The starting design was an 87-residue helical minibinder directed at a DUF2267 domain-containing protein from Thermaerobacter.

Target sequence: MRAREIYQEVQQRGRLGSLEEAATVTRMTLQSLAEVLGRQAAEALAAALPPELAAELGRAPDRPDPLIDREVFVGRLVNHMDTEYGYDQTVGGLDLVSAYMDDDAATRMQAVFAALKGHLDEGTRQAVRRALPPEIRHWWDGA

Starting binder sequence: MKTAKEVKKELLEALDEMEALVEKSEFPKDAFKRILKDAKEALEKIEEDPKAASKLYWANYLLRRYARKLKEKHGIDLDKLFAVLAQ

Co-folded model of the target and the binder:
């Protein structure tokens, strides 16, 4: 399995403008996953992925980080999309930021989840799902 | 009245102090340190990268959100340092 095939699916599902952007979104999502999964689940996922994507999971902490909520989880992707794609109407205040995080970043992150789920065997999918915090598991299930 | 250079120095020092305050605690620090690194990099480039202000805004927002949980779960209080960042 090649990373390019995963990127192509992410591009299509996430309606991203280029394969390069799909690769960036995929890698950022894997970085966030590593932090919430912890080492055991991240290693299980990494073993099922092409080497360049598996590398993004290499810094998973020993245990899942329980302080990462939904907004922190998508936050790197939200920052990237806002700064690189010219959302000049940047959300001010905390209430508006939360609404934008749920709409745009969650959609692209779910595109990554769907592409991953399509390429993983059932055992790996369940291992990842079990390790995810409830808020993020909701997004995983809905992908 | 503080110069832009003095403000930047104070902000970098506050970010360094946040890192020092969490260093001895036993929670997984990887995500917090990542967000701090993002903030520091944006701040270092604030005068030359037109996107740096936006990047710093988002990093500050995420630091505050994570820090609320640090206070609740581990008793680590970063509120004074965020007051420096709010200026």
């Amino acid at each position: 399995m090649r990373a390019r095939e995963i990127y192509q699916e992410v591009q299509q599902r996430g309606r991203l403008g280029s394969l390069e952007e799909a690769a960036t979104v995929t890698r950022m999502t894997l970085q966030s996953l590593a932090e919430v999964l912890g080492r055991q689940a991240a290693e299980a996922l990494a073993a099922a992925l092409p080497p360049e994507l598996a590398a993004e999971l290499g810094r998973a902490p020993d245990r899942p980080d329980p302080l990462i909520d939904r907004e922190v989880f998508v936050g790197r992707l939200v920052n990237h999309m806002d700064t690189e794609y010219g959302y000049d109407q940047t959300v001010g205040g905390l209430d508006l930021v939360s609404a934008y995080m749920d709409d745009d970043a969650a959609t692209r992150m779910q595109a990554v989840f769907a592409a991953l789920k399509g390429h993983l065997d059932e055992g790996t999918r369940q291992a990842v799902r079990r390790a995810l915090p409830p808020e993020i598991r909701h997004w995983w299930d809905g992908a | 009245m503080k110069t832009a250079k003095e403000v930047k120095k104070e902000l970098l020092e506050a970010l360094d102090e946040m890192e020092a305050l969490v260093e001895k605690s036993e929670f997984p620090k990887d995500a917090f340190k990542r967000i701090l690194k993002d903030a520091k990099e944006a701040l270092e480039k604030i005068e030359e990268d037109p996107k740096a202000a936006s990047k710093l805004y988002w990093a500050n927002y995420l630091l505050r959100r994570y820090a609320r949980k640090l206070k609740e779960k581990h008793g680590i209080d970063l509120d004074k340092l965020f007051a420096v960042l709010a200026q």

All structures and binding effects described here were computed, not measured, and may be mistaken.

The binder's third helix lay along the target helix bearing E71, V72, G75, V78, N79, D82 and T83. Its second helix formed salt bridges with target E35 and R76, and the preceding binder loop met the target loop running from P61 to L67. Each mutant was built on, and compared with, the best design so far, called the template.

## Mutant 1: A31G and K55M

Binder A31, in the second helix, rested against target E35 and I68, while K55, in the third, touched target T83. Together, A31G and K55M were predicted to be severely damaging, and no reliable binding mode emerged. Glycine removes a methyl contact and tends to destabilize helices, which may explain the loss, although neither mutation was tested alone.

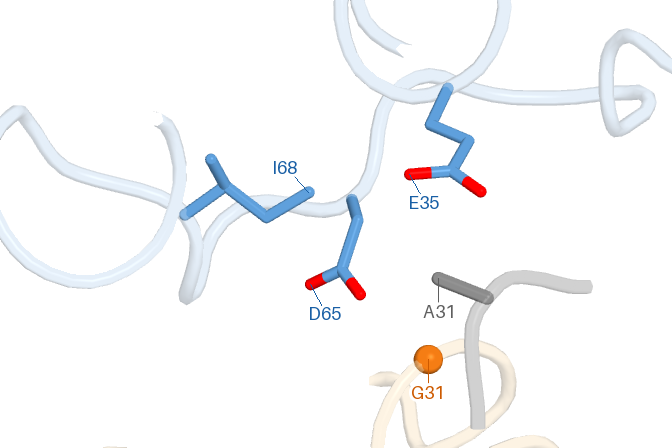
A31G near target E35, D65 and I68, with the old side chain gray, the new one orange and target residues blue. In every panel, a dashed line is a polar contact in that particular model; the text counts only contacts that most of the models share.

## Mutant 2: P28D and W58Y

The binder's loop residue P28 nestled against target P61, D65 and P66. Its third-helix W58 covered target V78, N79, D82 and V97 and hydrogen-bonded to D82. With P28D and W58Y, predicted affinity decreased sharply. The complex could not be modelled with confidence. Aspartate would bring negative charge toward target D65, and tyrosine offers less surface than tryptophan, so either could have been responsible.

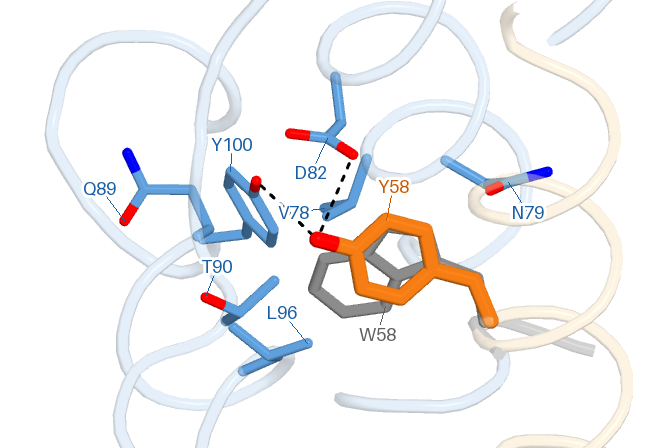
W58Y with target V78, N79 and D82.

## Mutant 3: Y61H and K73F

In the binder's third helix, Y61 touched target V97 and K73 lay against target L67. The mutant carrying Y61H and K73F was inferior by the score. H61 hydrogen-bonded to target E71, and F73 kept the L67 contact. Elsewhere, binder W58 exchanged target V97 for S98, and binder F27 lost L67. These shifts may have outweighed the new hydrogen bond.

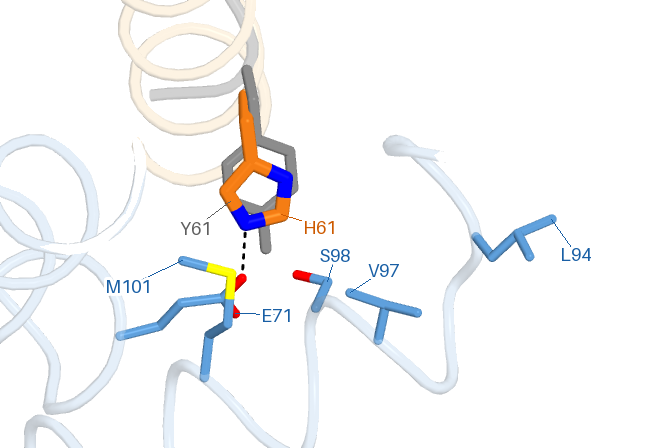
Y61H with target E71, V97 and S98.

## Mutant 4: P28L and R65Q

P28L replaced the binder proline facing the target loop. R65Q replaced a third-helix arginine that touched target V72 and formed salt bridges with target D69 and E71. A large decrease in predicted affinity followed, and the binder's placement became uncertain. Neutral glutamine cannot make those salt bridges, and leucine lacks proline's constraint on the backbone. Both losses plausibly mattered.

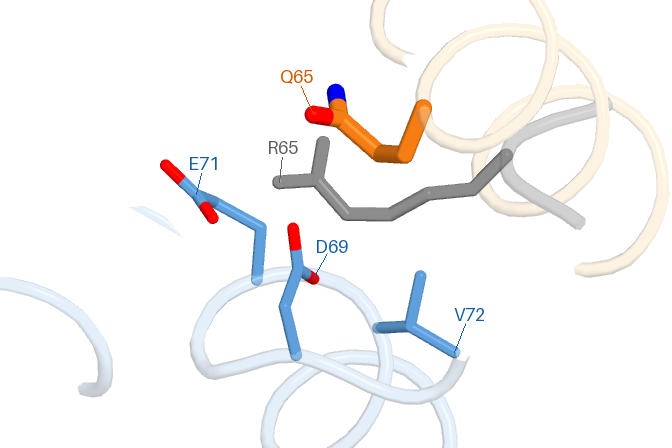
R65Q with target D69, E71 and V72.

## Mutant 5: Y61F and L62F

Y61F removed the hydroxyl from the binder ring beside target V97, and L62F enlarged the binder residue lying over target G75. The pair was predicted to be highly damaging, leaving no dependable model of the complex. Glycine lets a partner approach the helix backbone closely, and a rigid phenyl ring may not have fitted where leucine did.

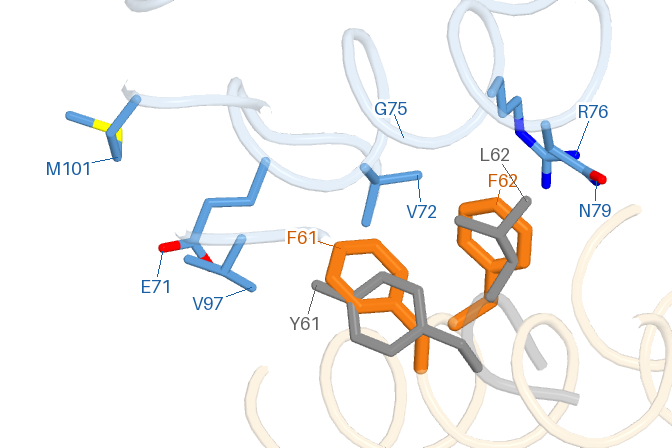
L62F and Y61F with target V72, G75 and V97.

## Mutant 6: Y57M and L70Q

Binder Y57 only grazed target G92, whereas L70, further along the third helix, lay against target L67. Y57M with L70Q proved far inferior by the score, and its docking was unresolved. Glutamine would put a polar amide into a leucine-to-leucine contact, a likely cost, though Y57 may also have supported the binder's fold.

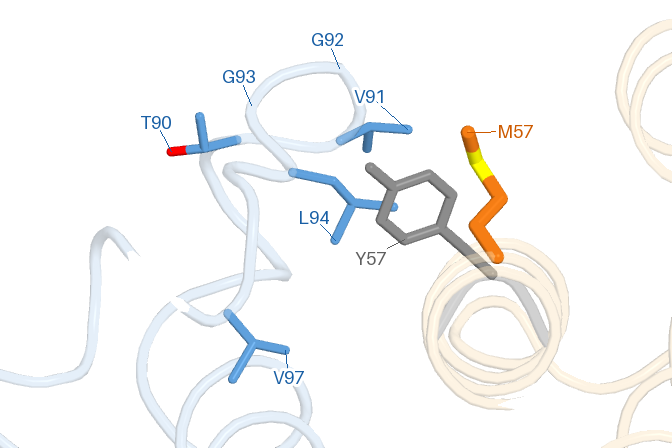
Y57M with target G92 and neighboring residues.

## Mutant 7: R34Q and K55N

Binder R34, in the second helix, formed a salt bridge with target E35 and lay against the like-charged target R76. K55 touched target T83. Predicted affinity fell steeply with R34Q and K55N, and no trustworthy pose was found. Any relief from repulsion apparently did not compensate for losing the salt bridge, for placing short, helix-disfavoring asparagine at position 55, or for both.

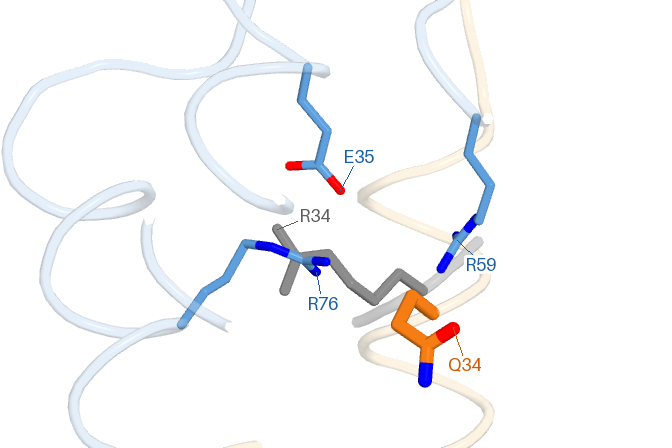
R34Q with target E35, R59 and R76.

## Mutant 8: W58H and L62Y

W58H shrank the binder ring spanning target V78, N79 and D82, while L62Y put a ring over target G75. This combination was predicted to be damaging. Its binding mode was uncertain, but the results so far were consistent with a need for a broad side chain at binder position 58 and a nonaromatic one at 62.

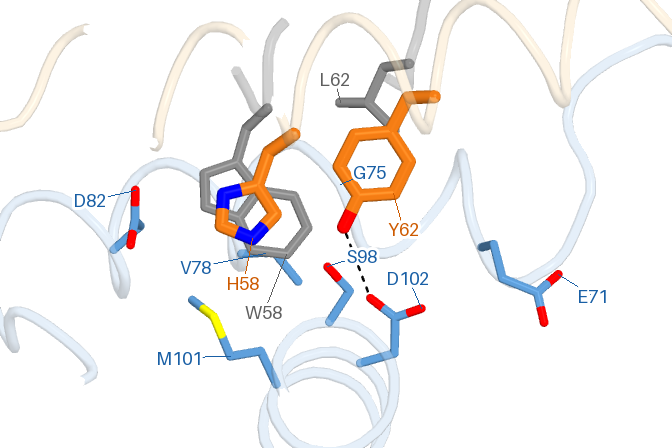
W58H and L62Y with target G75, V78 and D82.

## Mutant 9: D38F, K55H and K73R

Binder D38, in the second helix, formed a salt bridge with target R76, while K55 and K73 touched target T83 and L67, respectively. The mutations D38F, K55H and K73R greatly decreased predicted affinity. No convincing complex formed in the model. Replacing a small acid with a bulky ring was the most drastic change, but its share of the loss could not be separated.

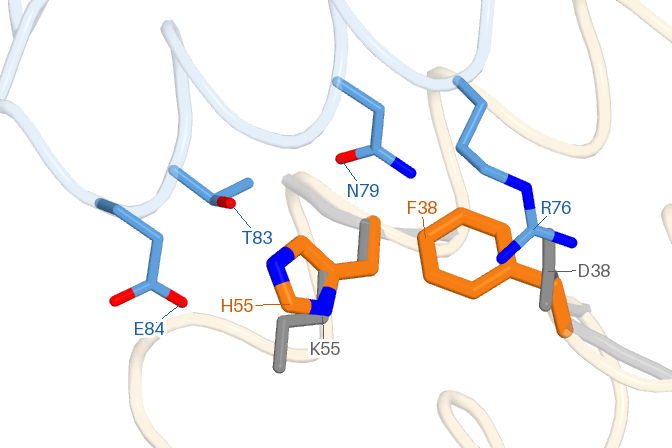
K55H and D38F, overlaid on the template's pose, with target R76 and T83.

## Mutant 10: D30E and A83E

Binder D30, in the second helix, brushed target R59 and P61. Binder A83, in the fourth, had no persistent target contact. D30E with A83E was predicted to be advantageous, and this mutant became the template. E30 now rested against target P61, while E83 made no lasting contact. Glutamate's extra methylene probably supplied the reach, and it also suits a helix better than aspartate.

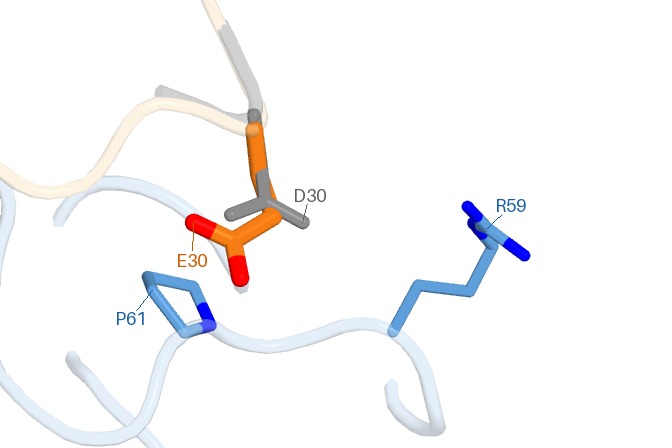
D30E with target R59 and P61.

## Mutant 11: E26D, I35L and Y61K

The binder's loop residue E26 had no regular partner, its second-helix I35 skimmed target V72, and its Y61 touched target V97. On introducing E26D, I35L and Y61K, predicted affinity increased, and all three were carried forward. D26 formed a salt bridge with target R63, and binder W58 gained target M101. L35 remained marginal to the interface, and K61 only brushed target L94 and S98. The new ion pair was a plausible source of the gain, and an aromatic ring at binder position 61 appeared dispensable.

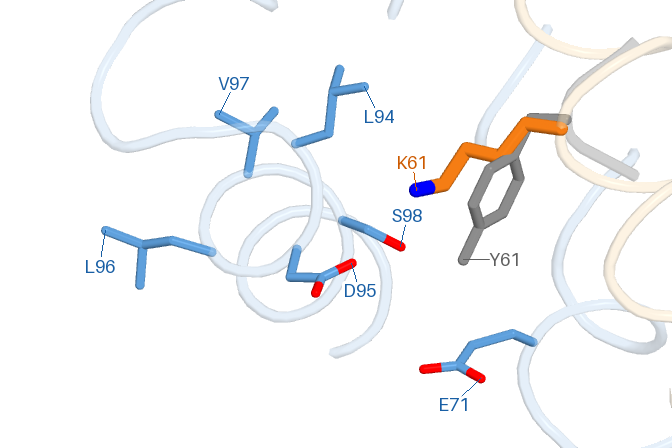
Y61K with target L94, V97 and S98.

## Mutant 12: L36K and H74R

Binder L36, in the second helix, made no sustained target contact, while H74, in the third, touched target L67. The mutant with L36K and H74R was much inferior by the score and could not be placed reliably. If L36 belonged to the binder's hydrophobic core, a charged replacement could have disturbed the fold.

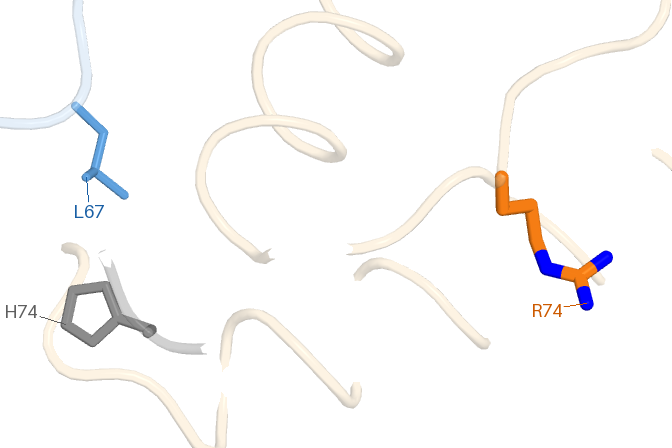
H74R, overlaid on the template's pose, with target L67.

## Mutant 13: S54T and H74R

Binder S54, in the third helix, hydrogen-bonded to target D82 and T83, and H74 still touched target L67. Predicted affinity rose with S54T and H74R, giving a new template. T54 made packing contacts with D82 and T83 in place of the hydrogen bonds, perhaps helped by its added methyl group. R74 merely grazed target P66. Since arginine was acceptable here, L36K became the likelier cause of the preceding loss.

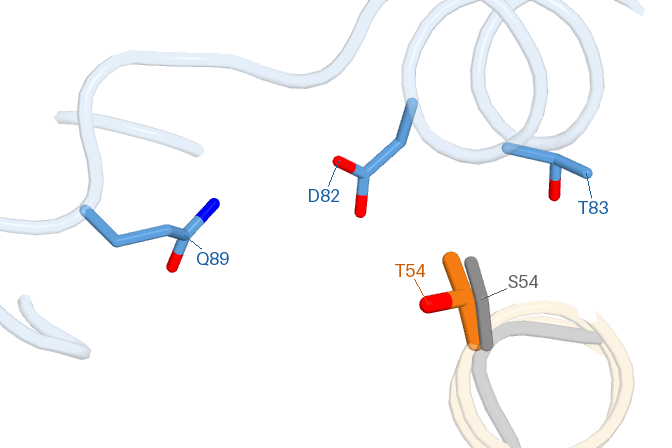
S54T with target D82, T83 and Q89.

## Mutant 14: A52F, A53V and K55M

Binder A52 and A53, in the third helix, had no stable target contacts, while nearby K55 touched target T83. A52F, A53V and K55M were together predicted to be strongly damaging. The model gave no secure pose. Larger side chains at the two alanine sites may have crowded the binder's own helices, a cost that interface contacts would not reveal.

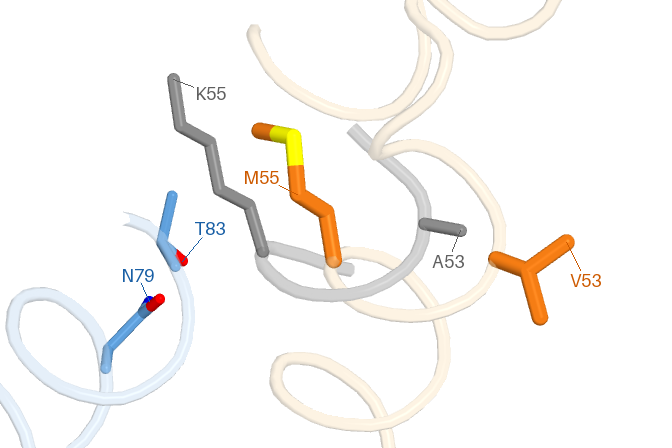
K55M and A53V, overlaid on the template's pose, with target N79 and T83.

## Mutant 15: P28D, T54K and K69Y

Binder P28 now touched target R63 as well as P61, D65 and P66. T54 met target D82 and T83, and third-helix K69 met target L67 and D69. P28D, T54K and K69Y caused a large drop in predicted affinity, with no well-defined complex. Replacing the proline again accompanied a loss, although a long lysine at position 54, or removal of positive charge near target D69, could also have contributed.

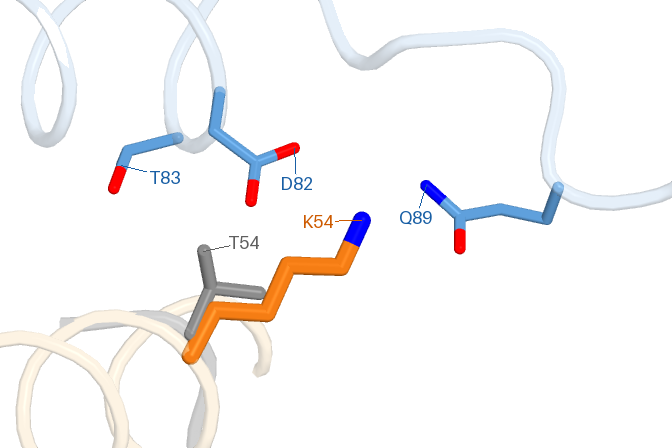
T54K, overlaid on the template's pose, with target D82, T83 and Q89.

## Mutant 16: L11K and K55M

Binder L11, in the first helix, had no lasting contact with the target, and K55 lay against target T83. The mutant bearing L11K and K55M was superior by the score and replaced the template. K11 stayed out of the interface and M55 kept the T83 contact, so the contacts did not explain the gain. Uncharged methionine may suit threonine's methyl group. Its acceptance here suggested that the earlier losses with K55M came from the accompanying mutations.

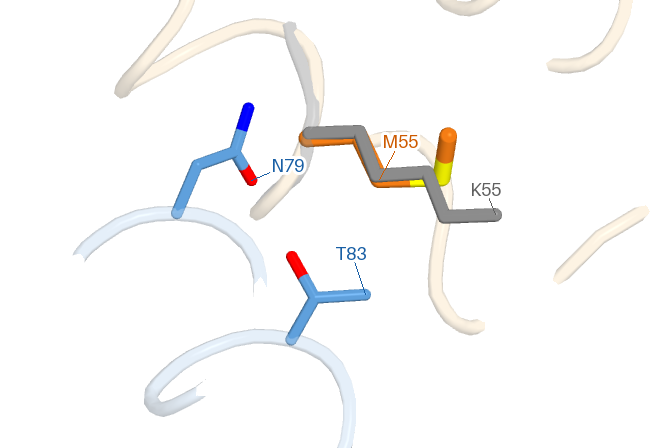
K55M with target N79 and T83.

## Mutant 17: L62I and Y66T

Binder L62 covered target G75. One turn along the helix, Y66 hydrogen-bonded to target D65 and lay against target L67 and V72. L62I with Y66T was predicted to be very damaging, and the binding geometry became unclear. Threonine is probably too short to span tyrosine's partners, and two β-branched residues could also have strained the helix.

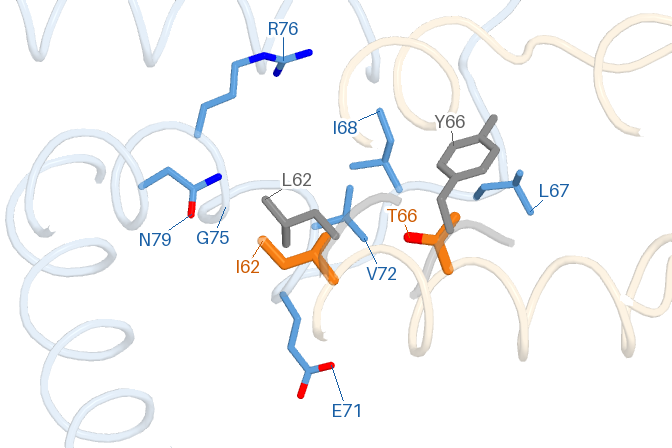
Y66T and L62I with target L67, V72 and G75.

## Mutant 18: D26E and Y66W

Binder D26 held target R63 through a salt bridge and a backbone hydrogen bond, while Y66 bridged target D65, L67 and V72. With D26E and Y66W, predicted affinity decreased greatly and no credible pose remained. Glutamate at position 26 had been compatible with docking in earlier templates, so suspicion fell mainly on tryptophan, which is bulkier than tyrosine and lacks its hydroxyl.

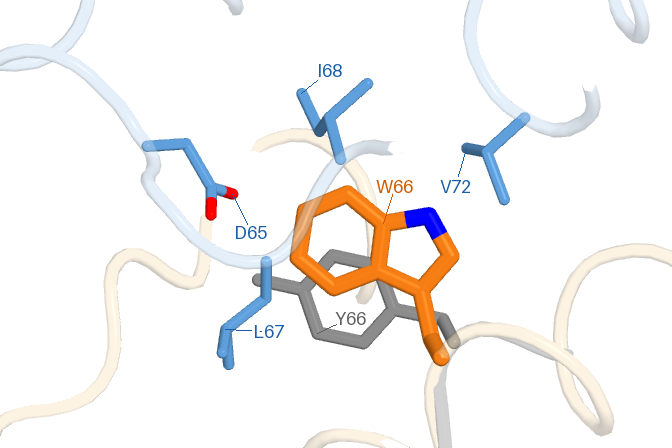
Y66W, overlaid on the template's pose, with target D65, L67 and V72.

## Mutant 19: A31Y and Y66D

A31Y enlarged the binder residue tucked against target E35 and I68, and Y66D replaced the binder's hydrogen-bond partner for target D65. The result was markedly inferior by the score, without a reliable model of binding. Tyrosine may have overfilled the alanine site, while aspartate would remove the ring contacts and face another acid.

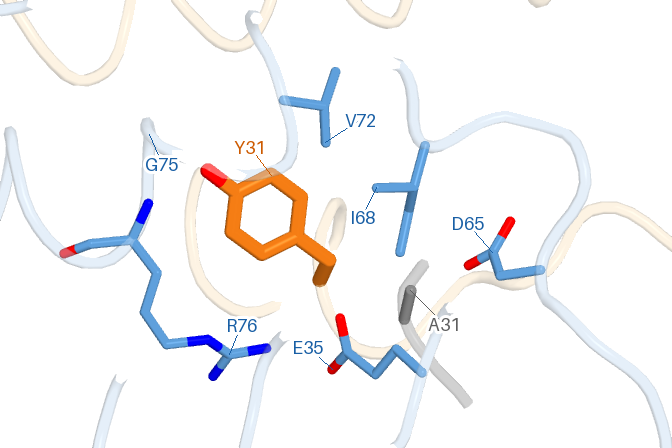
A31Y with target E35, I68 and V72.

## The resulting design

Mutant 16 was the best overall, far superior to the start by the score and with a confidently modelled interface. It carried L11K, E26D, D30E, I35L, S54T, K55M, Y61K, H74R and A83E. In its model, binder K61 hydrogen-bonded to target S98, and the salt bridge from binder D38 to target R76 was no longer evident.

Final binder sequence: MKTAKEVKKEKLEALDEMEALVEKSDFPKEAFKRLLKDAKEALEKIEEDPKAATMLYWANKLLRRYARKLKEKRGIDLDKLFEVLAQ

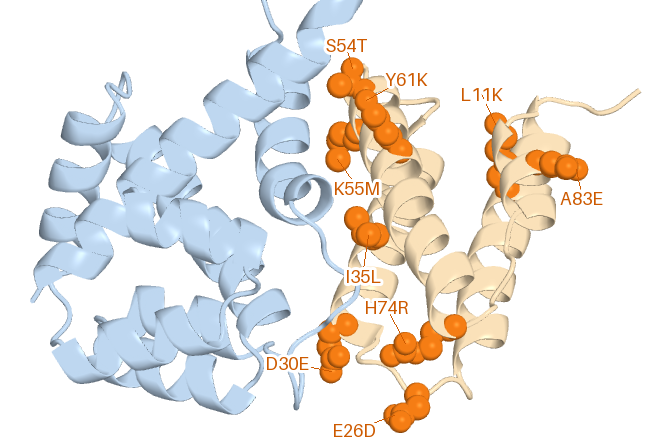
The whole final complex, with the target pale blue, the binder pale orange and side chains that differ from the start as orange spheres.

Because mutations always came in groups, preferences at single positions remained inferences. Along the target's helix, the predictions favored tryptophan at binder position 58 across target V78, N79, D82 and M101, leucine at 62 over target G75, and threonine at 54 with methionine at 55 beside target T83. At the target's loop, they favored binder P28 and Y66, with binder F27, L70 and the lysine chains at 69 and 73 gathered around target L67. Alanine suited binder position 31, against target I68.

The favored designs also matched charges, pairing binder R65 with target D69 and E71, binder R34 with target E35, binder K51 with target E84, and binder D26 with target R63. Binder positions 30, 61 and 74 accepted long, charged side chains. The predictions argued against neutralizing binder R34 or R65, replacing P28, resizing residues 31, 58 or 66, putting rings at 62, and adding charge or bulk at possible core positions such as 36, 52 and 53.